# Mutating a nanobody against a Bacteroidota nucleotidyltransferase domain

A tryptophan sits on a helix at the heart of this binding site, with hydrophobic side chains on one side and acidic ones on the other. It belongs to the target, a polymerase beta nucleotidyltransferase domain-containing protein from Bacteroidota. All structures and binding effects described here were computed, and none was measured in a laboratory.

Target sequence: MQPDLNKLLDLEKLIPLLENHQVNKAYLFGSILNENFDSNTSDFDFLVEIDEADPLVKGELLISLWDKLESLTNRKVDLLTPESLTNPILKKSIDANKMKIYDRSGAEVFD

Starting nanobody: QVQLVESGGALVQPGGSLRLSCAASGFTSSLYAIRWYRQAPGKEREWVAGIRSSNGETSYEDSVEGRFTISRDDARNTVYLQMNSLKPEDTAVYYCAAARLENFAVRSRYWGQGTQVTVSS

Predicted starting complex, target first:
């Protein structure tokens, strides 16, 4: 039984937050997607694609987004980008198990 | 080695004020966010306030906004939490935590030991 993400993630606040940080696509991965997720103690793991070429600006967007995601979830957040996935074993695991929650093209956030 | 040391916790009466400090040392890379959390007895640790090291932008949990102010003194490498109009529900151990950007990921968080704030008549 998967947890009710609508109770754990305030979608009315999440979507504008992602839009305001130039996010093209966002995913959840890690423990939130397994049967042992504990809604009181488990961390959130996000993978985001940020549409920004300047590494200084992208870094500032990532820190800002991370800070606001921890405020929104009131939990520990790990925030990764495709650029940060240099370990091929980890990259393969995440790509196989991630859940898309946002797509700027209008794709529906996970319900 | 990264260290965060909180201080300033005390017993105060409702309506009172306190200033907490978080002294940071041992950081060797760029772009940190320092945040205050609190944990009341029998409850989970919750976020209270944050300040971004890159530009000084602040943010607050709804129940403390307007009453608490986070600020930074770069010369002392210290972050403050000014807490005004304190209420019994603000009673908790207050922790500071820091995170940094590494290779376009934010995942590391460093915790202090905590400082006790008690609001009671």
């Amino acid at each position: 039984m998967q947890p009710d993400l609508n109770k754990l993630l305030d979608l009315e606040k999440l979507i504008p937050l992602l839009e305001n940080h130039q996010v093209n696509k966002a995913y959840l991965f890690g423990s939130i997607l397994n049967e042992n997720f504990d809604s009181n103690t488990s961390d959130f793991d996000f993978l985001v694609e940020i549409d920004e070429a300047d590494p200084l600006v992208k870094g500032e967007l990532l820190i800002s987004l991370w800070d606001k995601l921890e405020s929104l979830t009131n939990r520990k957040v790990d925030l990764l980008t495709p650029e940060s996935l240099t370990n091929p074993i980890l990259k393969k695991s995440i790509d196989a198990n991630k859940m898309k929650i946002y797509d700027r093209s209008g794709a529906e956030v996970f319900d | 080695q990264v260290q965060l040391v909180e201080s300033g916790g005390a017993l105060v009466q409702p309506g009172g004020s306190l200033r907490l400090s978080c002294a940071a040392s041992g950081f060797t890379s760029s772009l940190y966010a320092i945040r205050w959390y609190r944990q009341a007895p029998g409850k989970e640790r919750e976020w209270v306030a944050g300040i971004r090291s890159s530009n000084g932008e602040t943010s607050y949990e709804d129940s403390v906004e307007g009453r608490f102010t986070i600020s930074r003194d770069d010369a002392r490498n210290t972050v403050y939490l000014q807490m005004n109009s304190l209420k019994p529900e603000d009673t908790a151990v207050y922790y500071c935590a820091a995170a940094r950007l590494e290779n376009f990921a934010v995942r590391s968080r460093y915790w202090g030991q905590g400082t006790q704030v008690t609001v009671s008549s």

Residues are numbered sequentially along each chain, without an antibody numbering scheme. In the starting model, the binder's Ala33, Arg35, Ala99 and Val106 surrounded that tryptophan, Trp66. The binder's CDR3 loop also ran alongside the target strand containing Leu79, while CDR2 met the helix near target Ser64. Each variant was made from the best design so far, called the baseline, and compared with it. All mutations were in the binder.

1. R109F came out far behind in the prediction. In CDR3, Arg109 had formed a salt bridge with target Glu70 and rested against Lys76. The variant could not be placed reliably on the target, so its contacts are unknown, but phenylalanine has no charge to offer Glu70, which probably contributed.

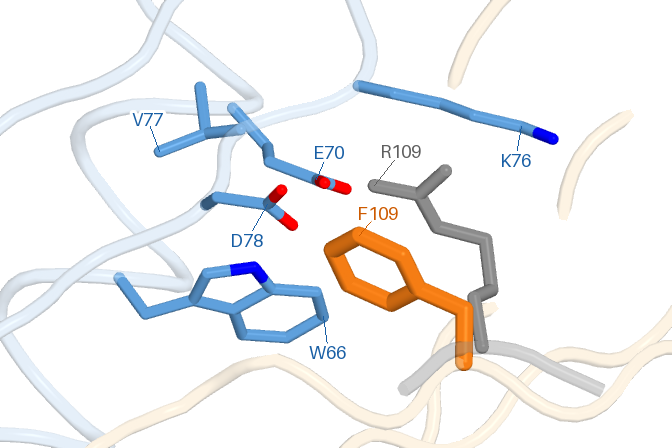
R109F near target Trp66, Glu70 and Lys76, with the old side chain in gray, the new one in orange and target residues in blue. Here and below, any dashes link polar atoms that lie close in one sampled model; only those that persist from model to model count as bonds in the text.

2. L31E/L101M was predicted to diminish binding. Leu31 in CDR1 had grazed target Gly59 and Ile63, whereas glutamate found no lasting partner. Met101 in CDR3 kept the leucine's contacts with target Gly59, Leu62 and Ile63. The binder shifted, however: its Arg35 lost packing against Trp66 and a hydrogen bond to Ser71, and its Tyr37 traded a hydrogen bond to Glu70 for contact with Asp67. Either mutation could have been responsible.

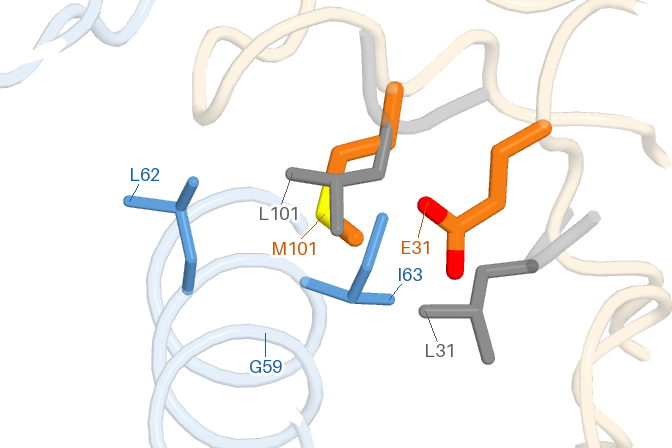
L31E/L101M with target Gly59, Leu62 and Ile63.

3. L31A left predicted binding about the same, and the baseline was kept. Alanine still brushed target Ile63 but no longer reached Gly59. The leucine's light touch on the helix apparently contributed little.

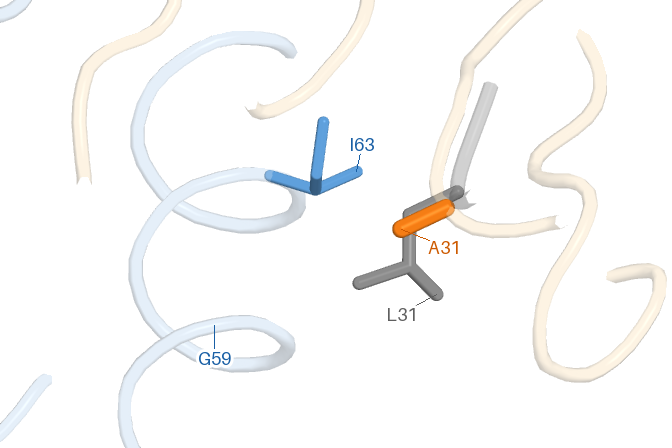
L31A beside target Gly59 and Ile63.

4. L101M/N103T fell far behind in the prediction. Leu101 had lain against target Gly59, Leu62 and Ile63, while Asn103, also in CDR3, only skimmed Glu83, Ser84 and Thr86. No dependable complex emerged. Both variants carrying Met101 fared poorly, but neither tested it alone, and the branched threonine may have disturbed the loop's shape.

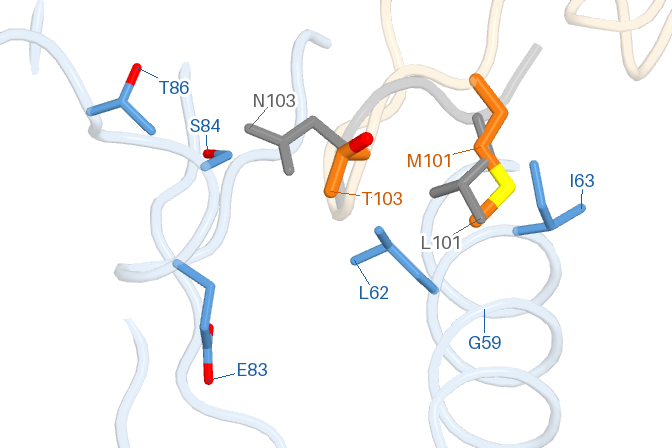
L101M/N103T with target Gly59, Leu62, Ile63, Glu83, Ser84 and Thr86.

5. R52G/A99K was predicted to diminish binding sharply. Arg52 in CDR2 had packed against target Ile63 and Ser64, hydrogen bonding to the serine, and Ala99 in CDR3 had touched Trp66. The variant's position on the target was uncertain. Removing one side chain and crowding a long, charged one against the tryptophan are both plausible causes.

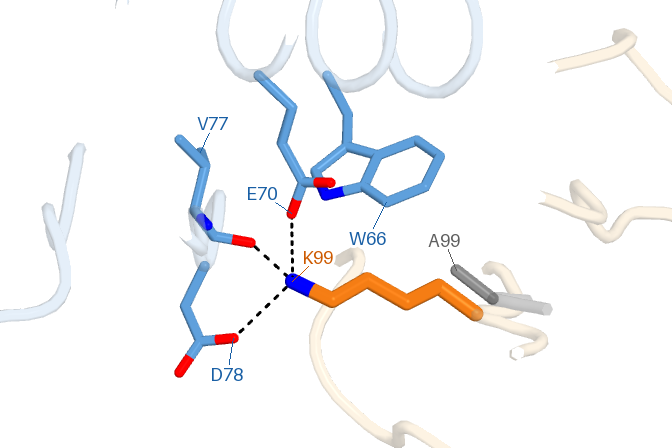
A99K with target Trp66, Glu70, Val77 and Asp78.

6. R35N came out behind in the prediction. Arg35 in CDR1 had formed salt bridges with target Asp67 and Glu70, hydrogen bonded to Ser71 and the Asp67 backbone, and leaned on Trp66. Asparagine only just reached Asp67, and the binder's Phe104 also lost contact with Leu62. A short, neutral side chain seems a poor match for this acidic stretch of helix.

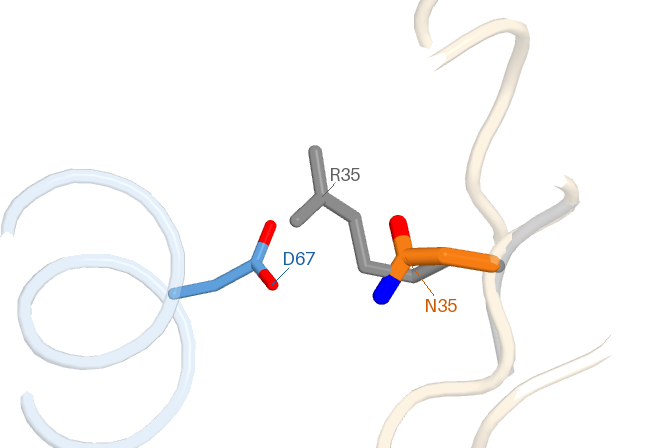
R35N near target Asp67, with the old binder laid onto the new pose.

7. V106W/R109D brought a large predicted loss of binding. Val106 in CDR3 had nestled among target Leu62, Ile63 and Trp66, its backbone hydrogen bonded to that of Leu79. The new contacts could not be modelled with confidence. Tryptophan may be too bulky for that space, and Asp109 would put a negative charge where arginine had paired with target Glu70.

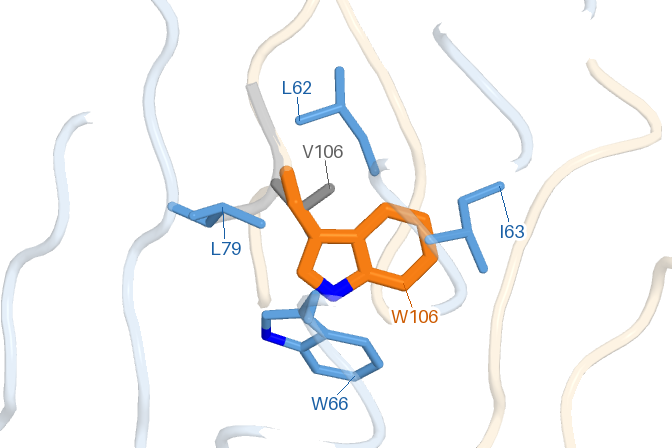
V106W among target Leu62, Ile63, Trp66 and Leu79.

8. A33V came out ahead in the prediction and became the baseline. Alanine at this CDR1 position had contacted only target Trp66, while valine reached Ile63 as well, although the binder's Leu101 lost its own contact with Ile63. The added methyl groups probably filled a little hydrophobic space beside the tryptophan.

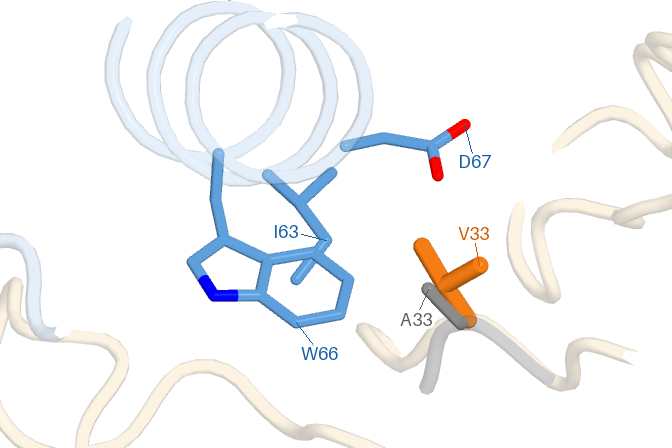
A33V with target Ile63, Trp66 and Asp67.

9. R35Q, made on the Val33 baseline, was predicted to diminish binding greatly. It removed the arginine that paired with target Asp67 and Glu70 and hydrogen bonded to Ser71, and no trustworthy binding arrangement remained. Glutamine is longer than asparagine but equally neutral, which suggests that extra reach cannot substitute for positive charge here.

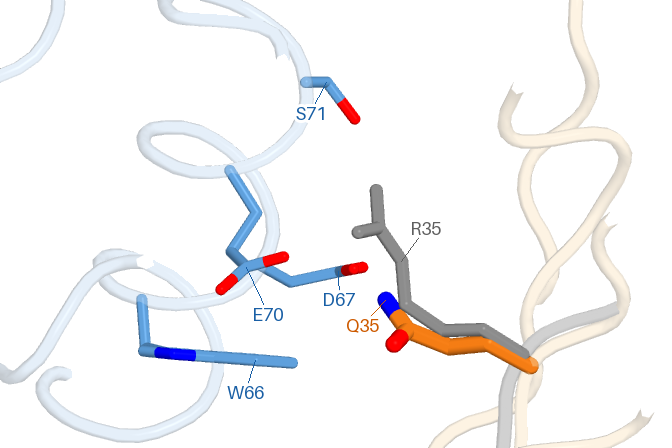
R35Q laid onto the earlier design's pose, with target Trp66, Asp67, Glu70 and Ser71.

10. R35K/S54T finished behind the baseline in the prediction. Lysine kept the salt bridges to target Asp67 and Glu70 and touched Trp66, but lacked arginine's hydrogen bonds to Ser71 and the Asp67 backbone. In CDR2, Thr54 lost the serine's hydrogen bond to target Glu60, and elsewhere the binder's Arg109 came away from Trp66. Charge alone may be insufficient at position 35, though S54T could share the blame.

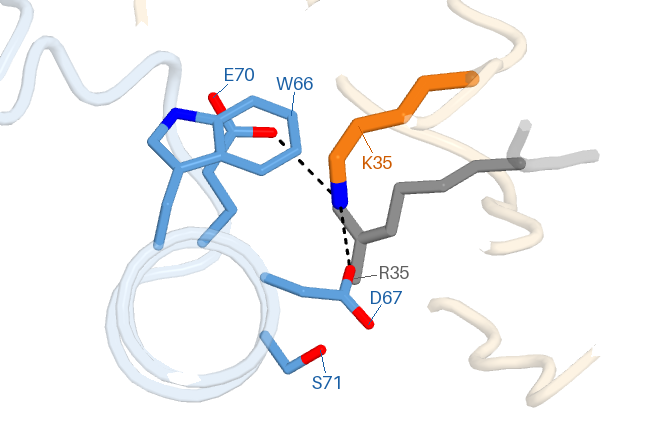
R35K facing target Trp66, Asp67, Glu70 and Ser71.

11. L101F/A105S came out roughly level in the prediction and was not carried forward. Phe101 met target Gly59 and Leu62 as leucine had, and Ser105, also in CDR3, preserved alanine's contact with Leu80. The binder's Phe104 exchanged Pro55 and Lys58 for Ser84, its Val106 gained Leu62, and its Ser54 lost the hydrogen bond to Glu60. These gains and losses may have cancelled out.

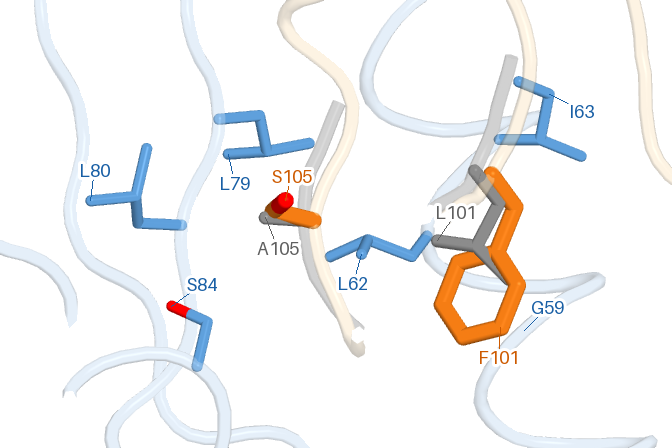
L101F/A105S with target Gly59, Leu62, Leu80 and Ser84.

12. R35K/R52Y was predicted to diminish binding. This time Lys35 retained only the salt bridge to target Asp67. In the baseline, Arg52 had a salt bridge to Glu60 besides its contacts with Ile63 and Ser64, whereas tyrosine merely brushed Ile63, Ser64 and Asp67. Both positions gave up pairings with the acidic helix, a likely reason for the decline.

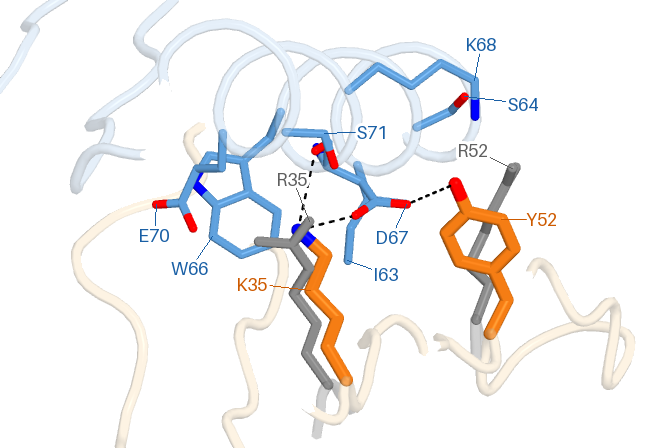
R35K/R52Y along target Ile63, Ser64, Asp67, Glu70 and Ser71.

13. V33M/R52W landed far behind in the prediction. Met33 touched target Ile63 but lost valine's contact with Trp66. Trp52 lay against target Gly59, Glu60 and Ile63 without arginine's salt bridge or hydrogen bond. The binder's Ser54 also lost its bond to Glu60, while its Val106 gained Leu62. The new packing apparently could not repay the losses at Trp66 and the helix's polar residues.

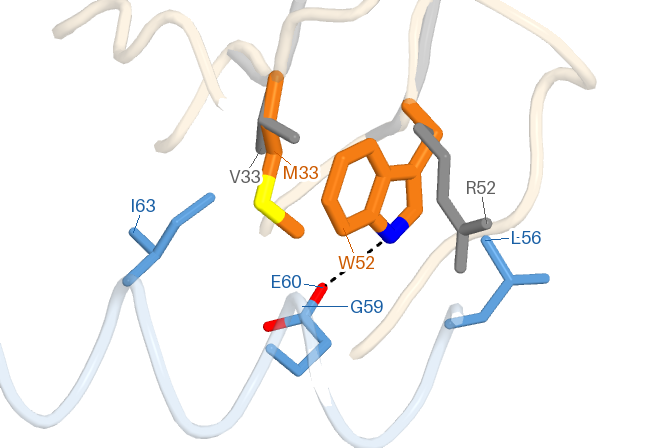
V33M/R52W near target Gly59, Glu60 and Ile63, with the old binder laid onto the new pose.

14. A105P was predicted to diminish binding severely. Ala105 had rested on target Leu80, between binder residues whose backbones hydrogen bonded to Thr81 and Leu79. The variant gave no reliable complex to inspect, but proline restricts backbone geometry and may have pulled this segment out of line with the target strand.

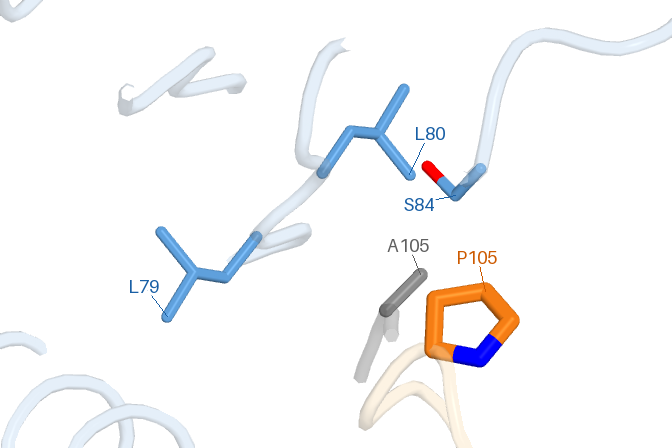
A105P beside target Leu79, Leu80 and Ser84.

15. With V33H/S59Y, the design came out far behind in the prediction. Val33 had fitted against target Ile63 and Trp66, while Ser59 in CDR2 had only a glancing contact with Asp67. The binder's placement became uncertain. A larger, polar histidine may not suit the hydrophobic space at position 33, though the tyrosine's bulk could also have interfered.

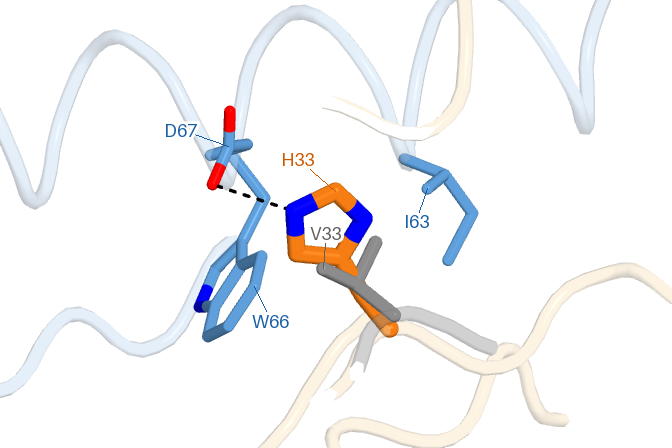
V33H with target Ile63, Trp66 and Asp67.

16. R52L/S54K was predicted to boost binding, and both mutations joined Val33 in the baseline. Arg52 had paired with target Glu60 but also sat close to the positively charged Lys68. Leu52 instead packed against target Ser64 and Asp67, while Lys54 replaced serine's hydrogen bond to Glu60 with packing and a salt bridge. Together they seem to have preserved the attraction to Glu60 while relieving repulsion from Lys68, although neither was tested alone.

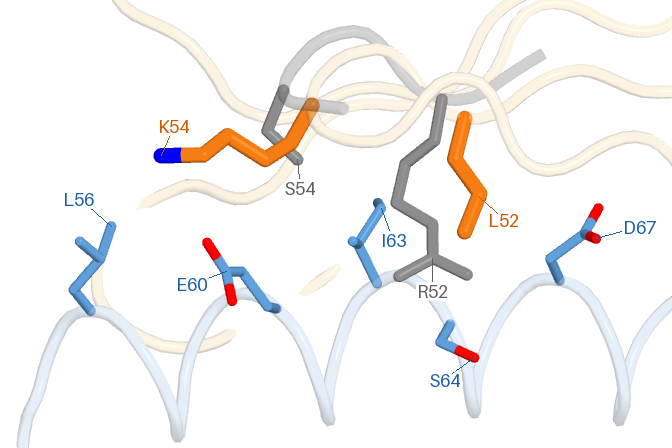
R52L/S54K with target Glu60, Ile63, Ser64 and Asp67.

17. V33A/S108K moved ahead in the prediction and became the baseline. Val33 had by now been touching target Ile63, Trp66 and Asp67, and the restored alanine touched only Trp66. Neither serine nor lysine at CDR3 position 108 made a stable target contact, and the binder's Arg109 lost a salt bridge to Asp78. These contacts do not explain the gain. Lys108 might add long-range attraction to the acidic target, or valine's earlier advantage might have depended on the old CDR2.

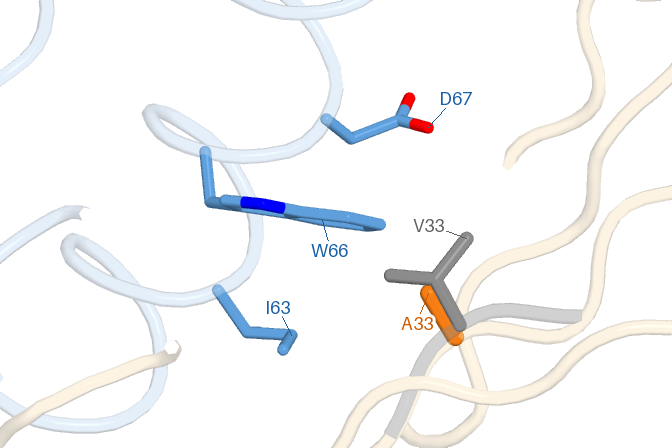
V33A next to target Ile63, Trp66 and Asp67.

18. A105I dropped far behind in the prediction. Alanine had again been lying against target Leu80, and with isoleucine no convincing complex formed. A larger hydrophobic group might look a good partner for leucine, but the results with serine, proline and isoleucine together suggest that this position needs a small residue that lets the backbone lie close to the strand.

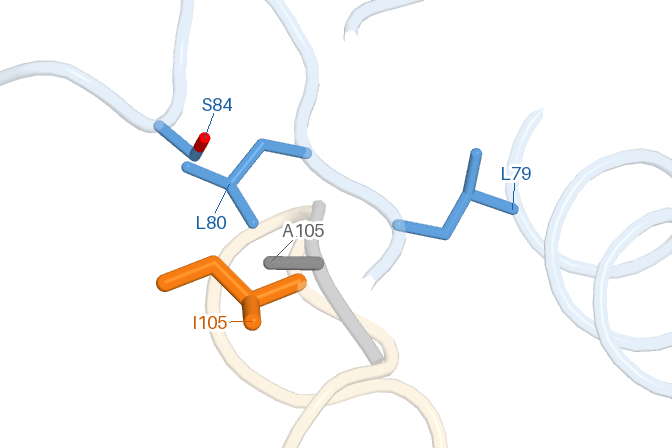
A105I with target Leu79, Leu80 and Ser84.

The best design overall was variant 17, which differed from the start by R52L/S54K/S108K, position 33 having returned to alanine. It came out far ahead of the starting nanobody in the prediction, and its interface was modelled with confidence.

Final nanobody: QVQLVESGGALVQPGGSLRLSCAASGFTSSLYAIRWYRQAPGKEREWVAGILSKNGETSYEDSVEGRFTISRDDARNTVYLQMNSLKPEDTAVYYCAAARLENFAVRKRYWGQGTQVTVSS

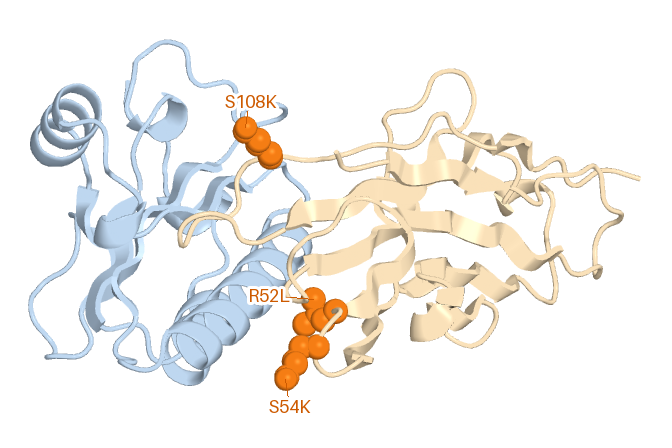
The whole final complex, with the target in pale blue, the binder in pale orange and the side chains changed by R52L/S54K/S108K as orange spheres.

Against this target, the predictions favor compact hydrophobic side chains around Trp66, flanked by positive charges that reach the acidic helix. In the final binder, Ala33, Ala99 and Val106 supplied that packing, and valine also served at position 33 in an earlier setting. Arginine was preferred at position 35, facing target Asp67, Glu70 and Ser71, and at position 109, facing Glu70. In CDR2, the favored combination was Leu52 against the helix with Lys54 beside target Glu60.

The predictions also favor a CDR3 that lies close along the target strand, with a small residue at position 105 and backbone hydrogen bonds from Phe104 and Val106 to target Thr81 and Leu79. Position 101 covered target Gly59 and Leu62 with leucine or, alongside Ser105, phenylalanine. Position 31 tolerated alanine, and the separate value of Lys108 is unresolved. The clearest things to avoid are neutral replacements for Arg35 or Arg109 and proline or a bulky branched residue at position 105. Large side chains at positions 33, 99 and 106 and aromatic ones at position 52 also look unfavorable, although they were only tried alongside other mutations.